Fitting a helical minibinder to a restriction endonuclease

How can a small helical protein grip a surface made mostly of loops, where aromatic rings lie among charged side chains? Nonpolar groups favor burial, while charges give up their water only at a cost. This is the problem posed by a site on a restriction endonuclease from Nitrobacteraceae.

The target sequence, possibly one domain of the enzyme: MKYGSIEYQYAAPIARSLVEDAEFRRWVLSKSKFSSSSDARILHKEMQAYRKNPTAEWWRFYFTEGCRCLGCSGKETDILAMFEDDGGSRRFAIHFEIKQPKDKFKADGVQARGYPLRAECWVDKPPPKVLPHHDASTGIFFSEGKRAEYAPHLDNFQTKITFEEIEREFPHLAEWAR

The starting binder, with 70 residues and two helices: DELEEEYKEYSDALKSFLFGVSEVFMDVIDFLKKRSPKAAKEVEEAYYDFVDAIEKALIALEKYYLENSQ

Modelled complex:
Amino acid sequence: MKYGSIEYQYAAPIARSLVEDAEFRRWVLSKSKFSSSSDARILHKEMQAYRKNPTAEWWRFYFTEGCRCLGCSGKETDILAMFEDDGGSRRFAIHFEIKQPKDKFKADGVQARGYPLRAECWVDKPPPKVLPHHDASTGIFFSEGKRAEYAPHLDNFQTKITFEEIEREFPHLAEWAR
Amino acid sequence: DELEEEYKEYSDALKSFLFGVSEVFMDVIDFLKKRSPKAAKEVEEAYYDFVDAIEKALIALEKYYLENSQ
């Protein structure tokens, strides 16, 4: 599916921009539960070094590998981003879902409900390739036109950002729009 | 188009395979934990090698799709 690669075309510039653009990172964090730490450092180098597979990008392929928590198994986090507050004392993660414009949520809601469960589970018992961290939250990147359709699932994501917000506030980062 | 649909089918199949096999590995590890911690650790290491192999397969499949759909 060309649109399977379309999810990557959205996720990759977002993940890259979290590293490369301090204003974008600050803006994303300002919309999160960690807004008091909006100047936090992103731990992409530490995340990359912590992985066994050196060719996997630091933010990708975080599966519920062997997790037995109810509702946690059989899931993937589209972008995992970890941060360290500017005092260096606490690490926190945000599990981001990417819903490219044609995506749907399954009606049973299992995918969406898995995000907060996984976030909580991985603070308690991080998988081997996941850096130990003290707190976590959830976020979603999606199309504004899908807000009504996604409404039953959006409460699972503390941070809600539309692609249109990024296109407006950071047009040079919105590579998917070109 | 056909390439796009085939890519999604195989990508989803690899992930489903990963999740199904992970369950078996966890059952074996749980069985061994109190009987032979050394054996449990050896199976656990093999499991994470398997996870890494699936990641490499997913990366390779995606690269092929991206190169041939653009």

All structures and binding effects here come from predictions of the complex, and none is measured. Each candidate is compared with the working design, the best so far. Residues belong to the binder unless identified as the target's.

What happens with glycine in place of Leu58 and phenylalanine in place of Tyr65, both in the second helix? Computed binding goes down. Leu58 ordinarily rests on the target's Phe61 and Phe63, and Tyr65 on its Ser5. The candidate has no reliable placement, but glycine plausibly uncovers the rings and loosens the helix.

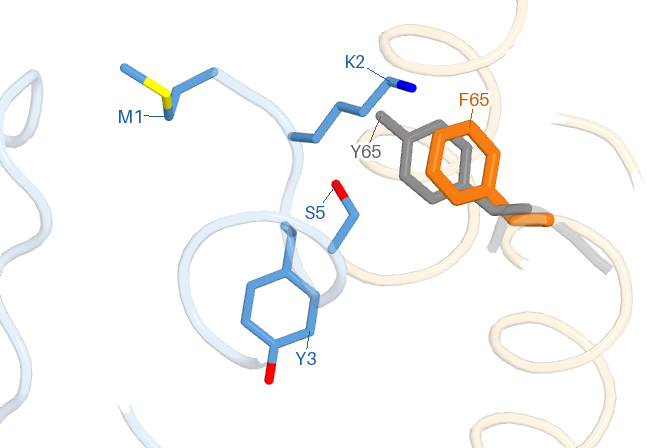
Phenylalanine in place of Tyr65 near the target's Tyr3 and Ser5, with the old side chain gray, the new one orange and target residues blue. These views use one predicted model apiece and draw its polar contacts as dashes; only those that persist from model to model count as bonds in the text.

How about phenylalanine in place of Leu18 and glutamine in place of Glu55? The modelled interface deteriorates. Position 18, in the first helix, still meets the target's Phe63. Gln55, in the second, hydrogen bonds to the target's Asn53 and Phe61 backbone but lacks glutamate's salt bridges to its Arg51 and Lys129. The missing charge is a likely cause, though contacts also vanish elsewhere.

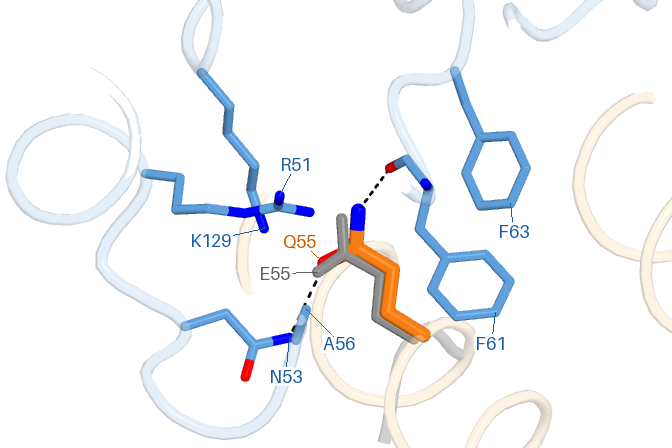
Glutamine in place of Glu55, among the target's Arg51, Asn53, Phe61 and Lys129.

What follows from tyrosine in place of Lys15 and lysine in place of Met26, both in the first helix? This candidate is less likely to bind, by the model, and its position is uncertain. Lys15 normally lies on the target's Phe63 and pairs with its Glu76, while Met26 touches its Gly66 and Arg68. Either losing that pair or bringing lysine near arginine could hurt.

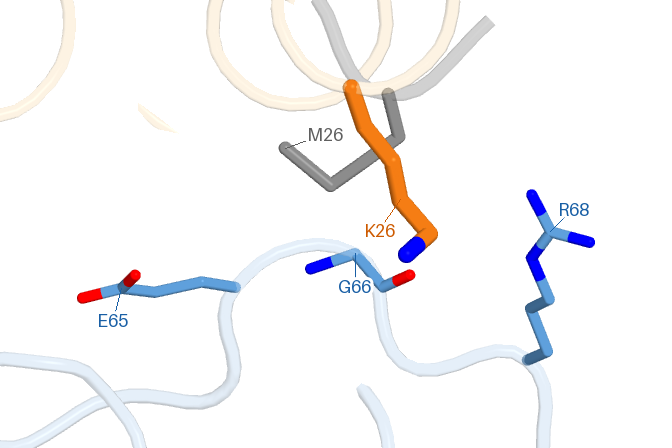
Lysine in place of Met26, near the target's Gly66 and Arg68.

And histidine in place of Lys15, with glutamine in place of Leu58? Computed binding goes down sharply. Both original residues touch the target's Phe63. There is no dependable structure to inspect, but the edits probably weaken a salt bridge and put a polar amide against aromatic rings.

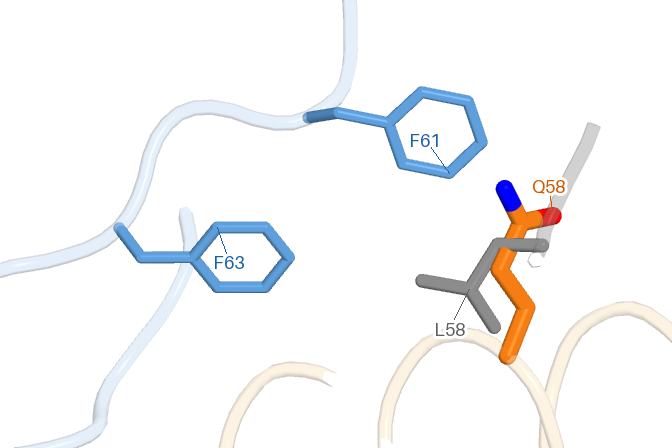
Glutamine in place of Leu58, beside the target's Phe61 and Phe63.

How does the binder fare with aspartate in place of Phe19, lysine in place of Val51 and methionine in place of Tyr65? Its modelled interface deteriorates, leaving the new contacts unclear. Phe19 had covered the target's Phe63, Gly74 and Lys75, with Val51 against its Glu65. Putting charges at these nonpolar positions may be costly, though the third edit could contribute.

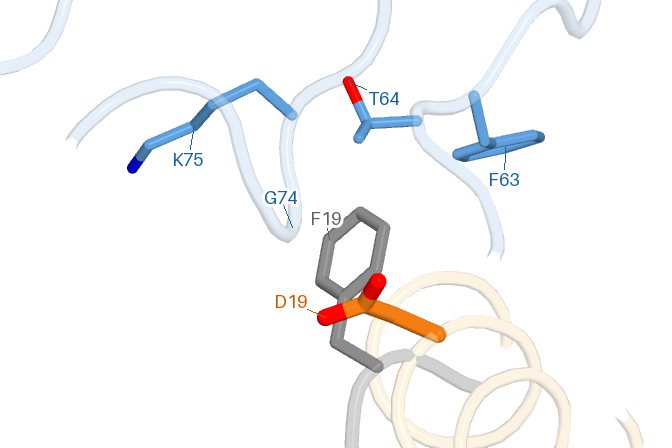
Aspartate in place of Phe19, near the target's Phe63, Gly74 and Lys75.

What of tyrosine in place of Leu18, histidine in place of Tyr47 and aspartate in place of Tyr48? By the model, binding becomes less likely. The original residues touch the target's Phe63, Glu65 and Pro128 respectively. Greater polarity might disturb that packing, but without a trustworthy complex no edit can be singled out.

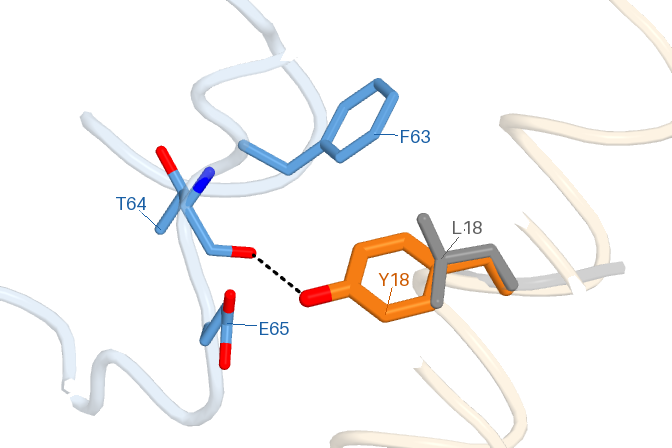
Tyrosine in place of Leu18, beside the target's Phe63 and Glu65.

What does histidine in place of Met26 do alone? Computed binding stays about level, and the edit is not kept. Histidine still leans on the target's Arg68 and hydrogen bonds to its Gly66 backbone, while Tyr47 loses its own bond there. Gains and losses across the interface seem to cancel.

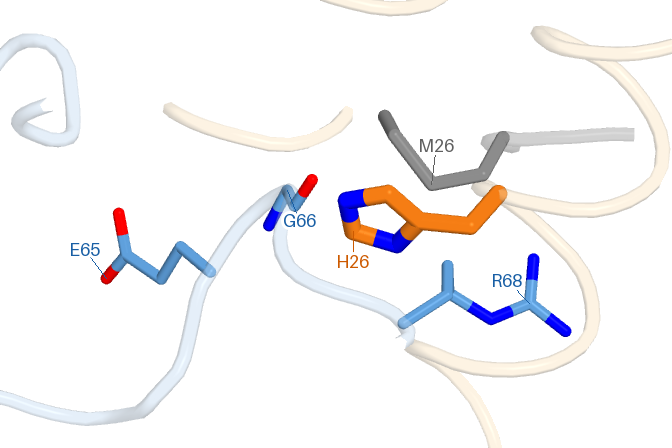
Histidine in place of Met26, beside the target's Gly66 and Arg68.

Where do valine in place of Phe19, arginine in place of Asp27 and valine in place of Tyr65 lead? The modelled interface deteriorates badly, and no arrangement is convincing. Asp27 had formed a salt bridge with the target's Arg68, so arginine probably turns attraction into repulsion. The valines also offer less surface than the rings they replace and suit helices poorly.

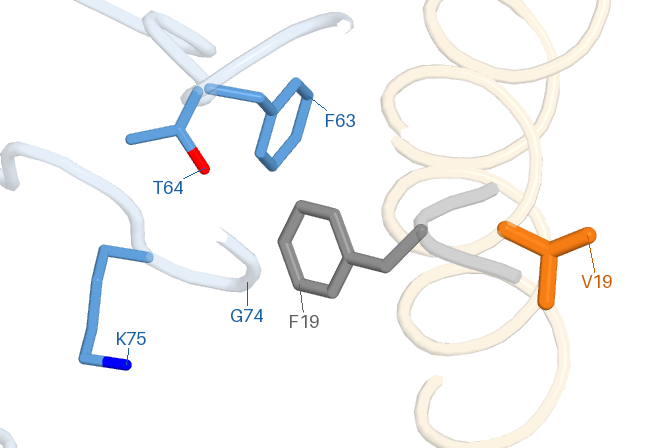
Valine in place of Phe19, overlaid on the earlier design's pose near the target's Phe63, Gly74 and Lys75.

What comes of lysine in place of Asp12, lysine in place of Ser22 and histidine in place of Tyr47? Computed binding goes up, and all three enter the working design. Ser22 only grazed the target's Gly66, whereas Lys22 lies along its Glu65 and hydrogen bonds to its Cys67 backbone. His47 stays against the target's Glu65 without tyrosine's backbone bond, and position 12 has no lasting contact either way. Asp52 and Glu55 also gain contacts with the target's Asn53, so the credit cannot be assigned to one change.

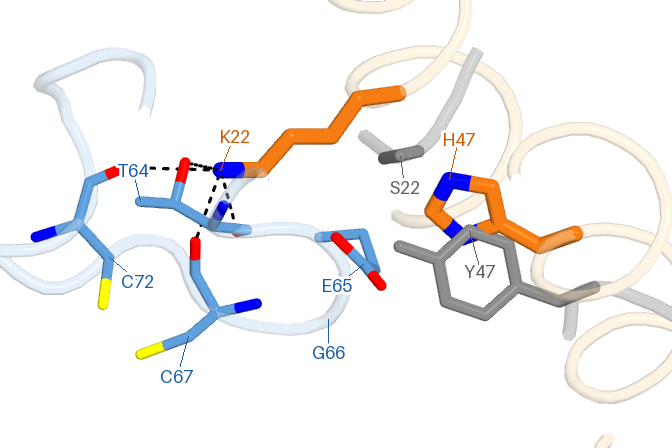
Lysine in place of Ser22 and histidine in place of Tyr47, around the target's Glu65, Gly66 and Cys67.

How does the second helix take phenylalanine in place of Tyr48, glutamine in place of Asp52 and glutamine in place of Ile59? The candidate is far less likely to bind, by the model. Phe48 settles on the target's Pro128 and Lys129, and both glutamines find backbone hydrogen bonds. However, Ile59 had covered the target's Thr55, Ala56 and Phe61, and Gln59 packs against only the last. The new bonds may not repay the lost nonpolar burial.

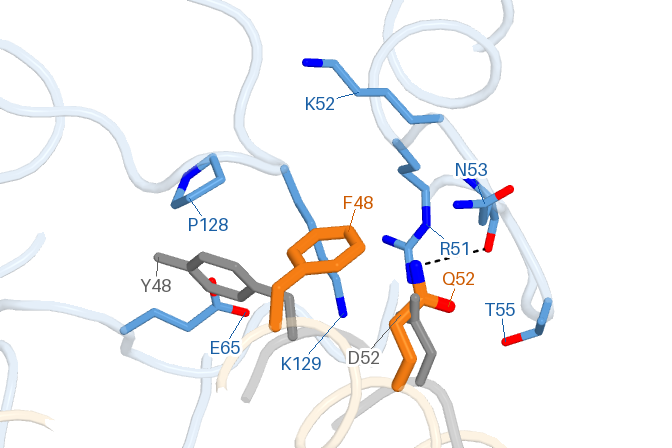
Phenylalanine in place of Tyr48 and glutamine in place of Asp52, near the target's Asn53, Pro128 and Lys129.

What about lysine in place of Glu4, phenylalanine in place of Tyr48 and valine in place of Glu62? Computed binding goes down steeply, with no clear docking position. Glu4 and Tyr48 had only brushed the target, but Glu62 paired with its Arg60 and lay against its Tyr8. That salt bridge is a natural suspect, although Phe48 is shared with the previous large drop.

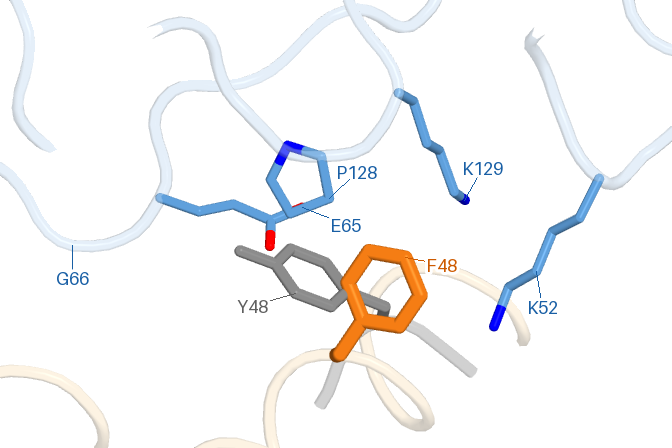
Phenylalanine in place of Tyr48, near the target's Glu65 and Pro128.

What is the effect of aspartate in place of Glu55? The modelled interface deteriorates severely. Glutamate had bridged the target's Arg51 and Lys129, bonded to its Asn53 and touched its Phe61 and Phe63. Aspartate keeps the charge but is one methylene shorter, which suggests that reach matters, though its contacts cannot be read reliably.

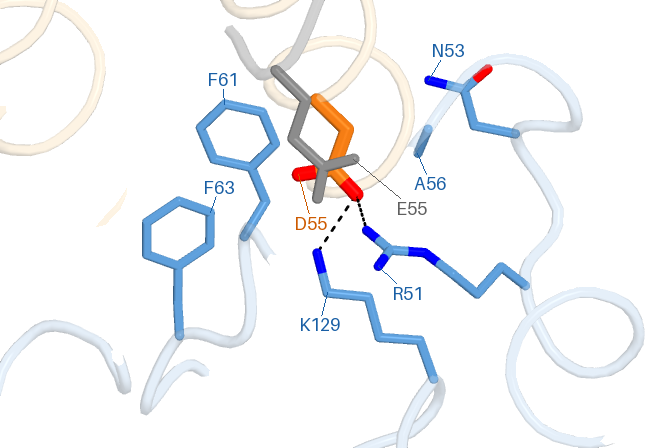
Aspartate in place of Glu55, among the target's Arg51, Asn53 and Lys129.

And next door, asparagine in place of Lys56? The modelled interface improves, and the working design takes the edit. Lysine merely rested on the target's Asn53, whereas asparagine hydrogen bonds to it. A short amide, able both to donate and to accept, appears to suit this polar loop.

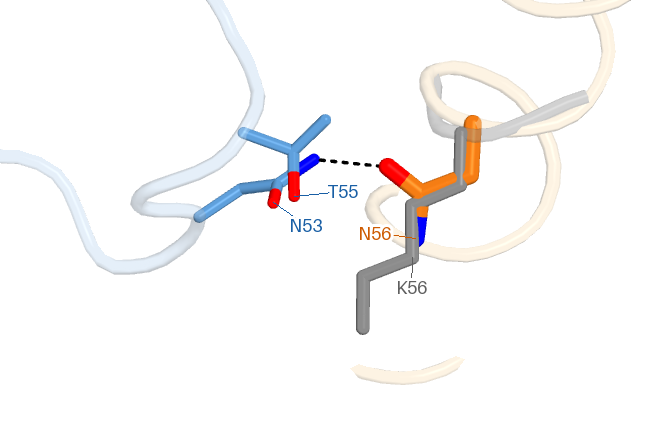
Asparagine in place of Lys56, beside the target's Asn53 and Thr55.

What happens with serine in place of Lys22 and aspartate in place of Ser36? The candidate is more likely to bind, by the model, and both edits carry forward. The restored serine touches the target's Glu65 but lacks lysine's hydrogen bonds to its Cys67 and Ser73. Position 36, in the binder's loop, has no stable target contact before or after. The contacts do not explain this gain.

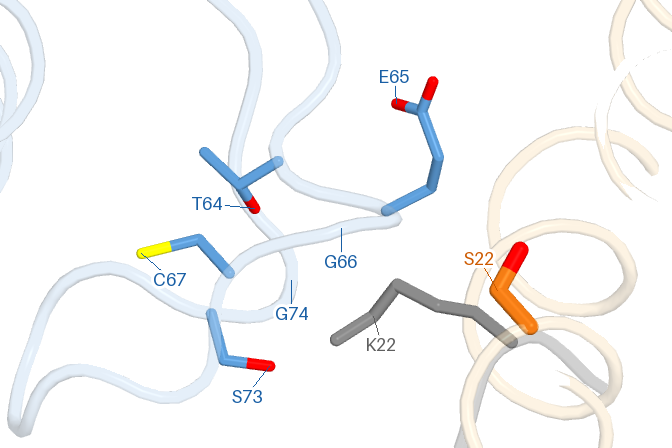
Serine in place of Lys22, near the target's Glu65, Cys67 and Ser73.

How does tyrosine in place of Glu55 fare? Computed binding goes down by a wide margin. The ring meets the target's Phe61 and Phe63, and hydrogen bonds form to its Glu65 and Phe61 backbone. Yet this position's salt bridges disappear, as does the bond made by Asn56. Taken with glutamine and aspartate, tyrosine suggests that charge and length are needed together.

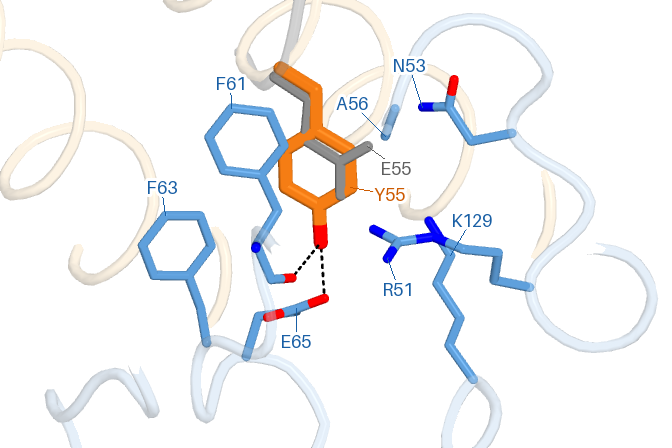
Tyrosine in place of Glu55, among the target's Arg51, Phe61, Phe63, Glu65 and Lys129.

What does aspartate in place of Glu23 do in the first helix? Computed binding is essentially unchanged, and Glu23 stays. Glutamate pairs with the target's Arg68 and hydrogen bonds to its Ser73, while aspartate scarcely reaches either. Perhaps these contacts count for little because Asp27 also engages that arginine.

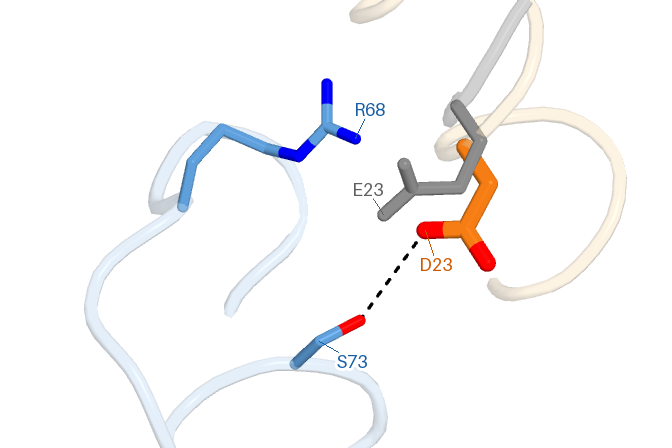
Aspartate in place of Glu23, near the target's Arg68 and Ser73.

What results from lysine in place of Asp27, histidine in place of Val51 and methionine in place of Gln70? By the model, binding becomes much less likely. Lys27 gives up the salt bridge to the target's Arg68, and Glu23 loses a backbone hydrogen bond with it too. His51 adds hydrogen bonds to the target's Glu65 and Lys129, while position 70 remains without a steady partner. Charge reversal is a plausible cause, as with Arg27 earlier, but neither is tested alone.

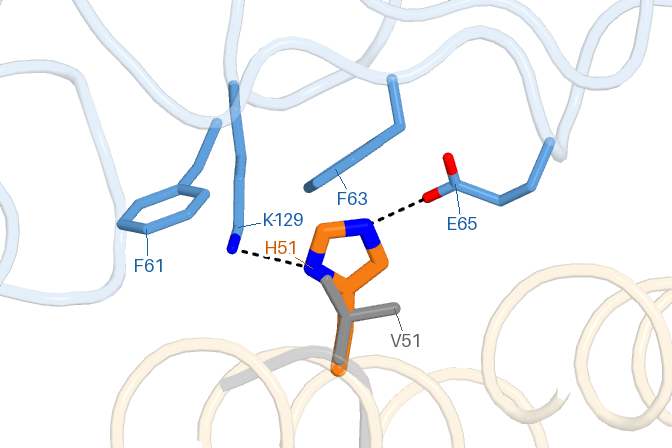
Histidine in place of Val51, near the target's Phe63, Glu65 and Lys129.

The best design overall carries Lys12, Asp36, His47 and Asn56, with serine again at position 22. Its interface is confidently modelled, and its computed binding is far above that of the start.

Its sequence: DELEEEYKEYSKALKSFLFGVSEVFMDVIDFLKKRDPKAAKEVEEAHYDFVDAIENALIALEKYYLENSQ

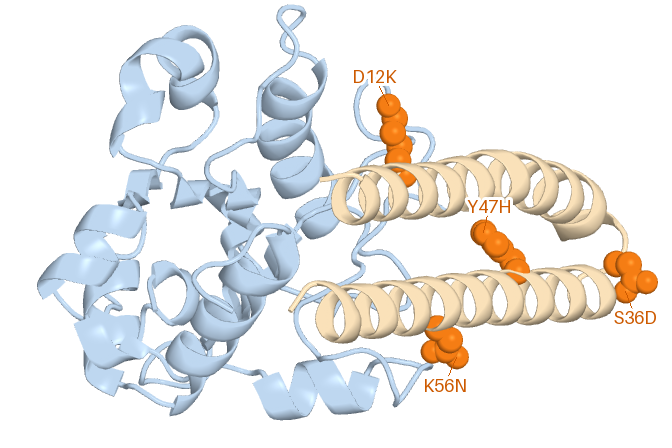
The whole final complex, with the target pale blue, the binder pale orange and side chains that differ from the start as orange spheres.

What, then, does this target want? The predictions favor nonpolar cover for its Phe61 and Phe63, supplied by Leu18, Phe19, Leu58, Ile59 and the stem of Lys15, whose tip pairs with the target's Glu76. Around that patch they favor acids facing the target's basic residues. Glu55 has the clearest support, apparently needing both its charge and its length, while the case for Asp27 and Glu62 rests on combined edits, as does that for the nonpolar patch. At position 56 they prefer a short amide that bonds to the target's Asn53, and they tolerate histidine at 26 and aspartate at 23. They disfavor small or polar replacements over the aromatic rings, positive charges near the target's Arg68, and extra hydrogen bonds bought at the cost of central packing or the salt bridges of Glu55.